Mutations in a minibinder designed against an HxlR family transcriptional regulator

Target, a DNA-binding HxlR family regulator from Alphaproteobacteria: MRNEEWLTSPCPIRSVLTRFGDSWSFLLLMTLGQEERMRFNALRRAVPEISQKMLAQTLRILACDGYVERTVVPVIPPQVEYSLTPLGHSLLVPLTNLANWAEKHRQQIVTSRQEQNAA

Starting binder, 92 residues: GYIEFDEENVSLEFKGDTLFVDIFGEVFEAEKDDEPDPNGDEFWKVKGIHQGDNIEVLVLYVPKEDVYLVMLFDETNDAEYAFDMDPSKVKQ

Computed backbone of the complex, before any changes:
């Protein structure tokens, strides 16, 4: 594996990876990975800490990045559903691996932070 | 009922920098969220009562796609509806 070029370059790869540091993007992608299609309020209930504004904005960002598809359902009155694109589904593999690593090391990381900030 | 919650029956009007939303003949002043957005999206919210039901309406302007996204949430009946509005239909 690898070419370490992405470590030393201020290239587009860094902008892609920055998205994964966004806590709402990560949670919404993982949530959408569990269901084929979800409406806005279903997402609000699945991530109850997120505000309506942050949810709407984050869904727009994920759609702009090509990970999420927003579909207007042609019913009366009209409704909207959100789902992962094929690119969004492919992203779940590395995100799940990262989540598992974080869970395994969570207590160690939290303890280290508390010792650094103790005064 | 919200059978008439669509682009033809809901109107958006700006009076200065303030957005007003006309929903089924009732006009609401929308509260703009001024927090900067990386994509330039603009966000407004309405909270109100329509025929005894508590409603919330979210309006999102997406400059990149030049479209308004309009969403209604009826918290009383746990219902939600949404449509896109062409900016040409928004009054200035």
């Amino acid at each position: 594996m690898r070419n370490e070029e992405w470590l030393t370059s201020p290239c587009p790869i860094r902008s892609v990876l920055t998205r994964f540091g966004d806590s709402w993007s990560f949670l919404l992608l993982m949530t959408l990975g569990q269901e084929e299609r979800m409406r806005f309020n279903a997402l609000r209930r699945a991530v109850p800490e997120i505000s309506q504004k942050m949810l709407a904005q984050t869904l727009r960002i994920l759609a702009c990045d090509g990970y999420v598809e927003r579909t207007v359902v042609p019913v009366i009155p009209p409704q909207v559903e959100y789902s992962l694109t094929p690119l969004g589904h492919s992203l779940l593999v590395p995100l799940t691996n990262l989540a598992n690593w974080a869970e395994k090391h969570r207590q160690q990381i939290v303890t280290s932070r508390q010792e650094q900030n103790a005064a | 009922g919200y059978i008439e919650f669509d682009e033809e029956n809901v109107s958006l009007e700006f009076k200065g920098d303030t957005l007003f939303v006309d929903i089924f003949g009732e006009v609401f002043e929308a509260e703009k969220d001024d927090e900067p957005d990386p994509n330039g999206d603009e966000f407004w919210k309405v909270k109100g009562i329509h025929q005894g039901d508590n409603i919330e309406v979210l309006v999102l302007y997406v400059p990149k796609e030049d479209v308004y996204l309009v969403m209604l949430f009826d918290e009383t009946n746990d219902a939600e509806y949404a449509f896109d509005m062409d900016p040409s239909k928004v009054k200035q």

The target site combines helical residues (Phe40, Asn41, Gln52, Lys53, Ala56, Gln57, Arg60, Cys64), strand residues (Arg70, Val72, Gln79, Val80, Tyr82) and loop residues (Arg39, Pro77, Pro78). All structures and binding outcomes here are computed predictions, and none comes from an assay. Mutated residues always belong to the binder. Each variant is made from, and compared with, the best design so far, called the parent.

1. What isoleucine in place of Phe5 and arginine in place of Phe43 do to predicted binding is weaken it greatly. The variant has no reliable docked arrangement. In the parent, Phe5 only grazes target Pro77 and Pro78, while Phe43, on strand 4, packs against target Lys53. Arginine there would set one positive charge beside another, a plausible cause.

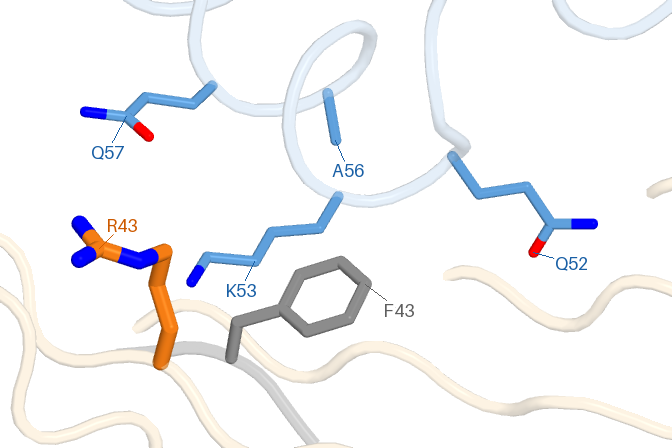
Arginine in place of Phe43 with target Gln52, Lys53, Ala56 and Gln57; in the close-ups, old side chains are gray, new ones orange and target residues blue. Each close-up shows one of several predicted models, with close polar atoms joined by dashes; a bond that most other predictions lack is treated as absent in the text.

2. Consequence of valine in place of Ile3 and lysine in place of Glu56: much weaker predicted binding. The complex cannot be modelled with confidence. Ile3, in a loop, normally rests on target Ile76, and Glu56, on strand 5, hydrogen-bonds to target Gln52. Lysine cannot accept that bond as a carboxylate does, though the shortened Ile3 may also contribute.

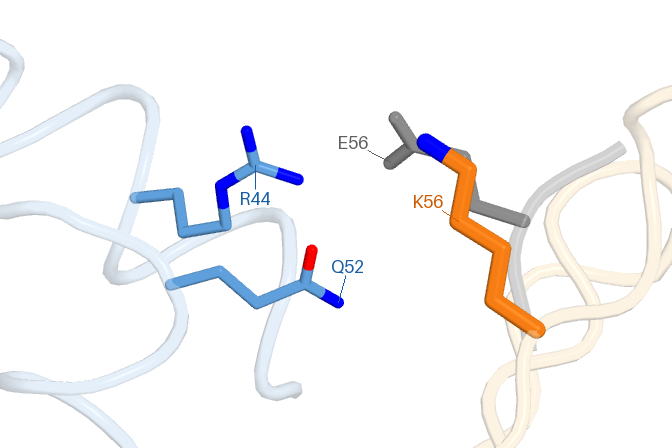
Lysine in place of Glu56, with target Arg44 and Gln52.

3. Engineered into the parent, lysine in place of Glu35 and proline in place of Phe73 greatly loosen predicted binding. No dependable placement emerges. The parent's Glu35 forms a salt bridge from a loop to target Lys53, and Phe73, on strand 6, covers target Phe40 and Asn41. Charge reversal could repel the lysine, while proline removes the ring and may distort the strand.

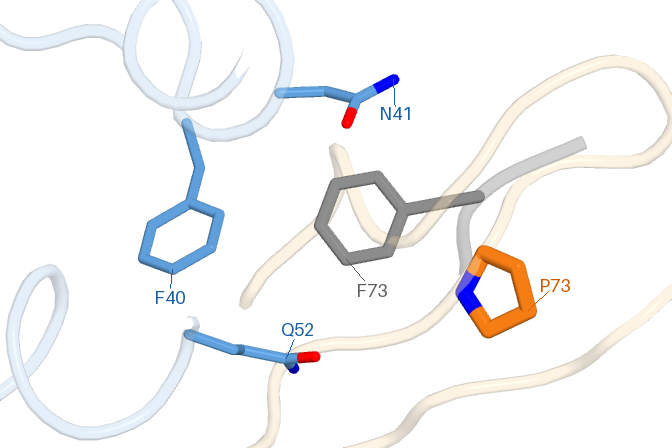
Proline in place of Phe73, with target Phe40, Asn41 and Gln52.

4. Binding-wise, the variant with leucine in place of Val62 and glycine in place of Phe73 is predicted to be impaired. Leu62, on strand 5, packs against target Arg60 just as valine does, but Gly73 makes no lasting contact. Several contacts rearrange elsewhere. Uncovering target Phe40 and Asn41 seems the likelier cost.

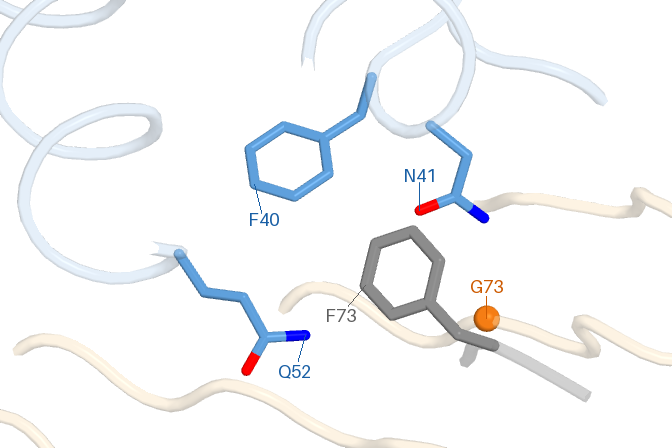
Glycine in place of Phe73, with target Phe40, Asn41 and Gln52.

5. Once asparagine in place of Asp37 and lysine in place of Glu80 are introduced, the design becomes a much weaker binder in the model. Its position on the target is unresolved. Asp37 ordinarily hydrogen-bonds to target Gln57, which asparagine could also do. Glu80, on strand 7, pairs with target Arg39 and accepts hydrogen bonds from the backbone of target Phe40 and Asn41. Lysine can fill neither role, making it the stronger suspect.

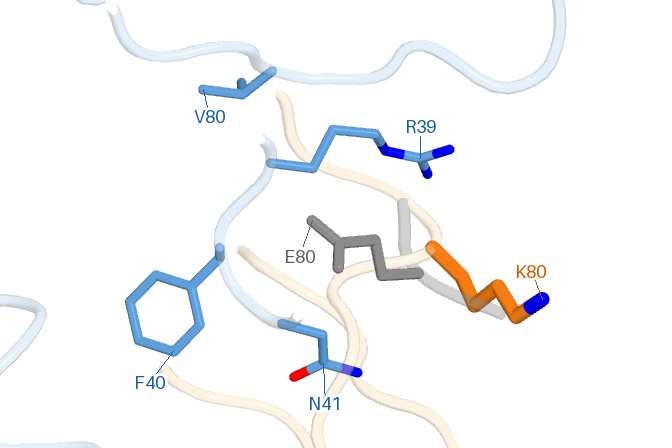
Lysine in place of Glu80, with the variant laid onto the parent's pose beside target Arg39, Phe40, Asn41 and Val80.

6. What asparagine in place of Lys45 and lysine in place of Glu56 do to computed binding is weaken it severely. No convincing complex forms. Both original residues, on neighboring strands, hydrogen-bond to target Gln52. Shortening one and reversing the charge of the other probably undoes this shared hold.

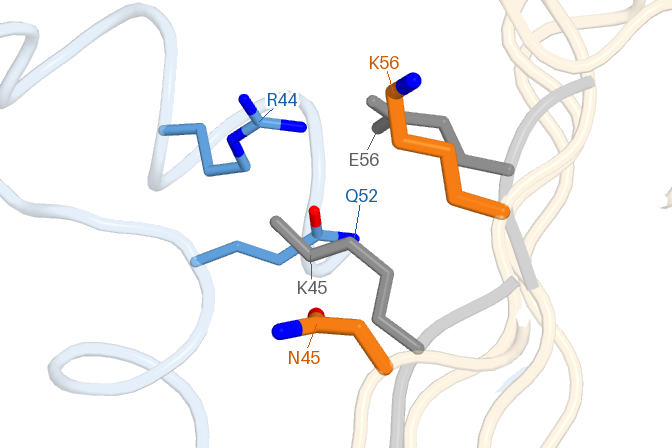
Asparagine in place of Lys45 and lysine in place of Glu56, with target Arg44 and Gln52.

7. Consequence of phenylalanine in place of Leu58 and asparagine in place of Asp84: roughly preserved predicted binding. Phe58, on strand 5, keeps leucine's packing against target Phe40 and Gln52. On strand 7, Asn84 gives up the salt bridge to target Arg70 and only brushes it. The binder shifts, and its Asp37 replaces Glu35 in pairing with target Lys53, so gains and losses may cancel. The parent is retained.

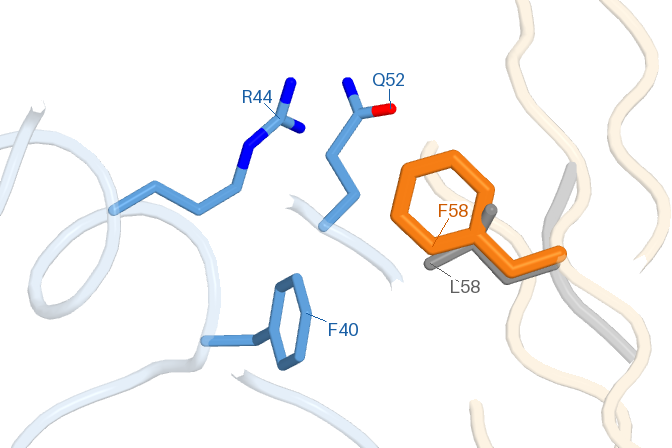
Phenylalanine in place of Leu58, with target Phe40, Arg44 and Gln52.

8. Engineered into the parent, lysine in place of Glu56 and serine in place of Glu65 sharply loosen modelled binding. The docking is too uncertain to read. Besides altering a partner of target Gln52, the pair removes the acid that bridges from a binder loop to target Arg60. Both mutations make the binder more positive, which probably suits this basic site poorly.

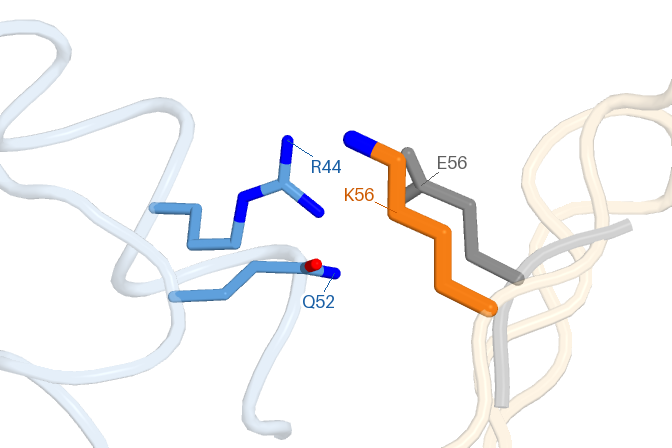
Lysine in place of Glu56, with target Arg44 and Gln52.

9. Binding-wise, the variant with lysine in place of Glu35 and glycine in place of Phe73 is predicted to be severely impaired. It finds no trustworthy pose, having lost both the acid facing target Lys53 and the ring over target Phe40. Gly73 is also present in the less impaired variant 4, which suggests that Lys35 adds a penalty, although Leu62 differs too.

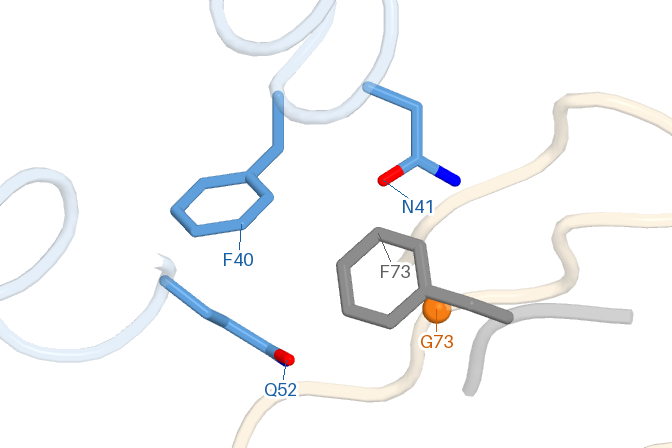
Glycine in place of Phe73, with target Phe40, Asn41 and Gln52.

10. Once lysine in place of Phe43 and glutamine in place of Glu65 are introduced, the design is expected to be a far weaker binder. The model cannot place it securely. Glutamine lacks the charge that pairs Glu65 with target Arg60, and Lys43 replaces a ring resting on target Lys53 with a like charge, echoing variant 1.

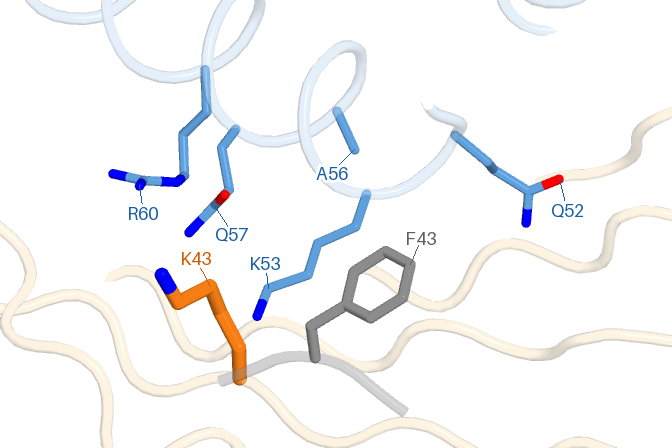
Lysine in place of Phe43, with target Gln52, Lys53, Ala56, Gln57 and Arg60.

11. What lysine in place of Glu8 and alanine in place of Glu35 do to predicted binding is strengthen it. Loop position 8 has no stable target contact before or after, and Ala35 loses the salt bridge to target Lys53. Binder Asp37 takes up that bridge, Asp41 gains a hydrogen bond to target Gln57, and Phe43 extends onto target Gln52, while some contacts elsewhere lapse. The rearrangement may explain the gain, which cannot be assigned to either mutation alone. This variant becomes the parent.

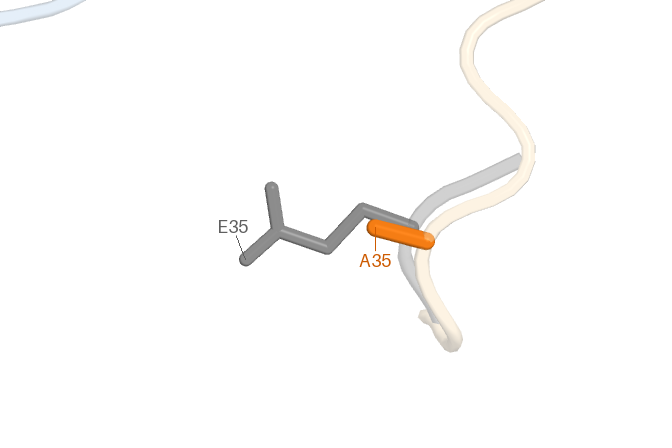
Alanine in place of Glu35, with the old binder laid onto the new pose and no target residue near enough to draw.

12. Consequence of tyrosine in place of Asn39 and arginine in place of Glu56: greatly weakened computed binding. No credible binding mode remains. Asn39 lies in a loop with no persistent target contact, so suspicion falls on Glu56, the partner of target Gln52. Arginine there could also be repelled by nearby target Arg44.

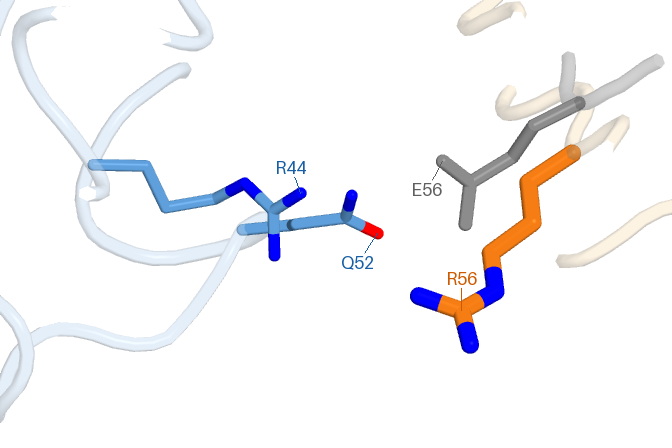
Arginine in place of Glu56, with target Arg44 and Gln52.

13. Engineered into the parent, valine in place of Ile23 and phenylalanine in place of Tyr81 tighten predicted binding. Position 23, on strand 2, stays clear of the target. On strand 7, Tyr81 packs against target Pro78, whereas Phe81 also reaches target Val72 and Val80, and binder Glu80 gains backbone hydrogen bonds with target Gln79 and Val80. Without its hydroxyl, the ring may settle better into this nonpolar patch. Both mutations are carried forward in the new parent.

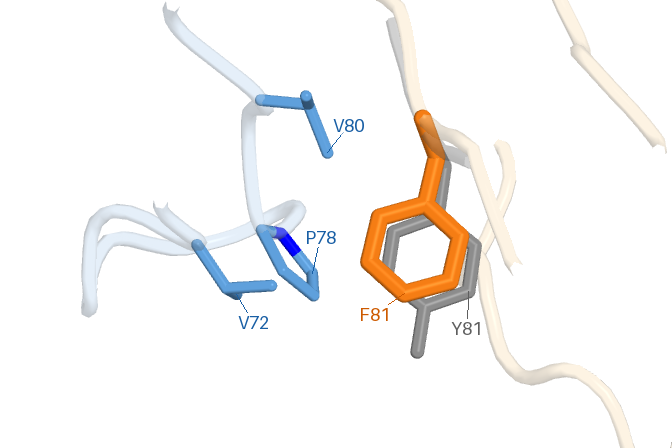
Phenylalanine in place of Tyr81, with target Val72, Pro78 and Val80.

14. Binding-wise, the variant with phenylalanine in place of Leu60 and tyrosine in place of Phe83 is predicted to be impaired. Position 83 just skims target Arg70 either way. Phe60, on strand 5, keeps leucine's contacts with target Ala56 and Gln57 and adds Lys53, but binder Asp37, Phe43 and Leu58 each lose packing. The larger ring may displace its neighbors.

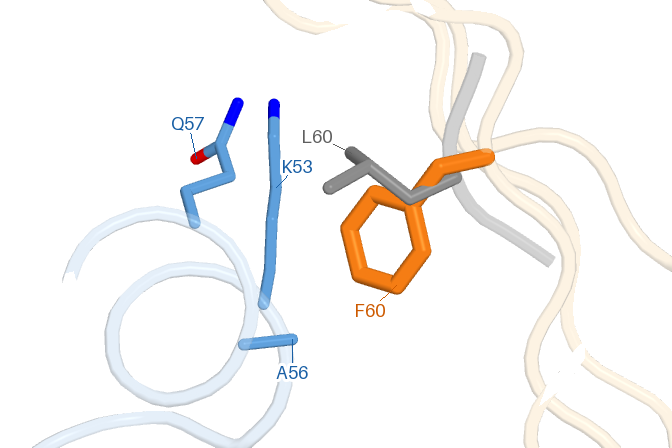
Phenylalanine in place of Leu60, with target Lys53, Ala56 and Gln57.

15. Once phenylalanine in place of Leu58 and arginine in place of Ala82 are introduced, the design becomes a much weaker binder by prediction. Phe58 keeps its packing and adds target Arg44. Ala82, on strand 7, fits against target Arg70 and Val80; Arg82 hydrogen-bonds to target Tyr82 but brings positive charge close to target Arg60 and Arg70. The hydrogen bonds to target Gln52 and the backbone pairing with target Val80 disappear. Since Phe58 is tolerated in variant 7, Arg82 is the likelier cause.

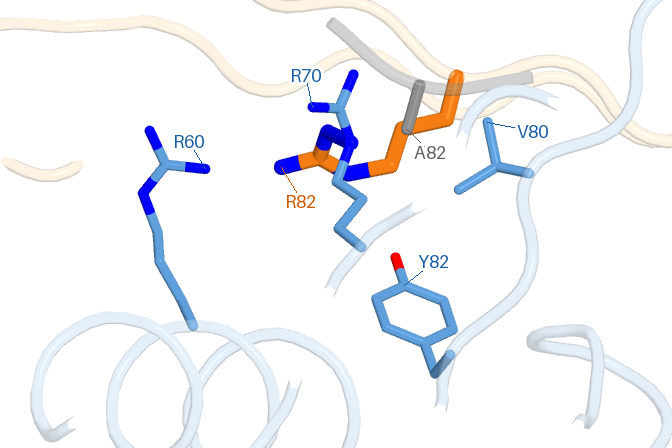
Arginine in place of Ala82, with target Arg60, Arg70, Val80 and Tyr82.

16. What tryptophan in place of Phe73 and tyrosine in place of Phe81 do to modelled binding is weaken it. Trp73 keeps target Phe40 but loses Asn41. Tyr81 keeps target Pro78 but loses Val72 and Val80, and binder Glu80 gives up its bond to target Gln79. This partial reversal of variant 13 supports phenylalanine at 81, although tryptophan may share the blame.

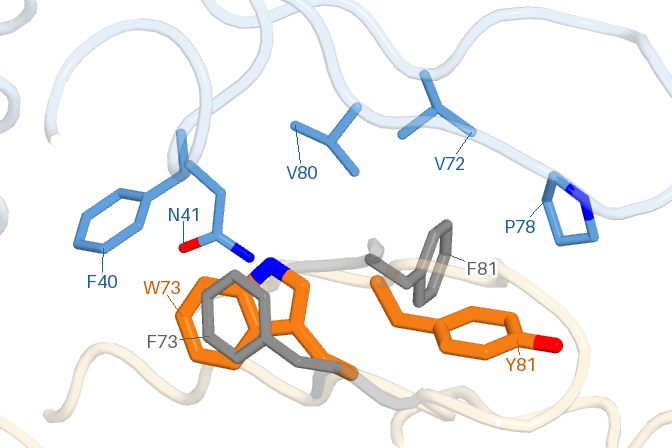
Tryptophan in place of Phe73 and tyrosine in place of Phe81, with target Phe40, Asn41, Val72, Pro78 and Val80.

17. Consequence of alanine in place of Phe5 and phenylalanine in place of Asp84: much weaker predicted binding. Ala5 loses a faint contact with target Pro78. Asp84 in this parent bridges target Arg60 and Arg70, which Phe84 hardly reaches, and binder Glu80 loses hydrogen bonds to target Asn41 and Gln79. Because Asn84 is tolerated in variant 7, on an earlier parent, nonpolar bulk or the Phe5 mutation may matter beyond the lost charge.

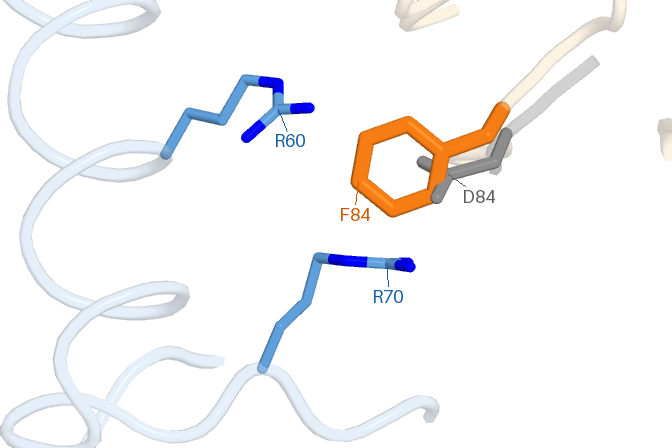
Phenylalanine in place of Asp84, with target Arg60 and Arg70.

The best design overall is variant 13, which carries Lys8, Val23, Ala35 and Phe81. It is predicted to bind far better than the starting design, with a confidently modelled interface.

Final binder: GYIEFDEKNVSLEFKGDTLFVDVFGEVFEAEKDDAPDPNGDEFWKVKGIHQGDNIEVLVLYVPKEDVYLVMLFDETNDAEFAFDMDPSKVKQ

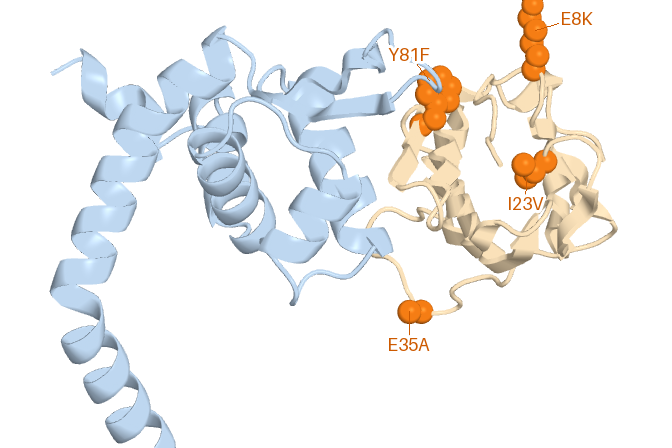
The final complex, with the target pale blue, the binder pale orange and side chains that differ from the start as orange spheres.

Because every variant pairs two mutations, preferences at single positions are inferences. The predictions favor acids facing the target's basic residues: binder Asp33 and Asp37 at Lys53, Glu65 and Asp84 at Arg60 and Arg70, and Asp78 at Arg39. Not every salt bridge is needed, as Ala35 shows. They also favor binder Glu80 against the backbone of target Phe40 and Asn41, and binder Lys45 and Glu56 as hydrogen-bond partners for target Gln52.

For packing, the predictions favor binder Phe43 on target Gln52 and Lys53; Leu58, Met71 and Phe73 around target Phe40; Leu60 on target Ala56 and Gln57; and Phe81 on target Val72, Pro78 and Val80, with a small alanine beside it at 82. They disfavor variants that put positive charge at binder positions 35, 43, 56, 80 or 82, remove or enlarge the ring at 73, add bulk at 60 or 84, or restore the hydroxyl at 81.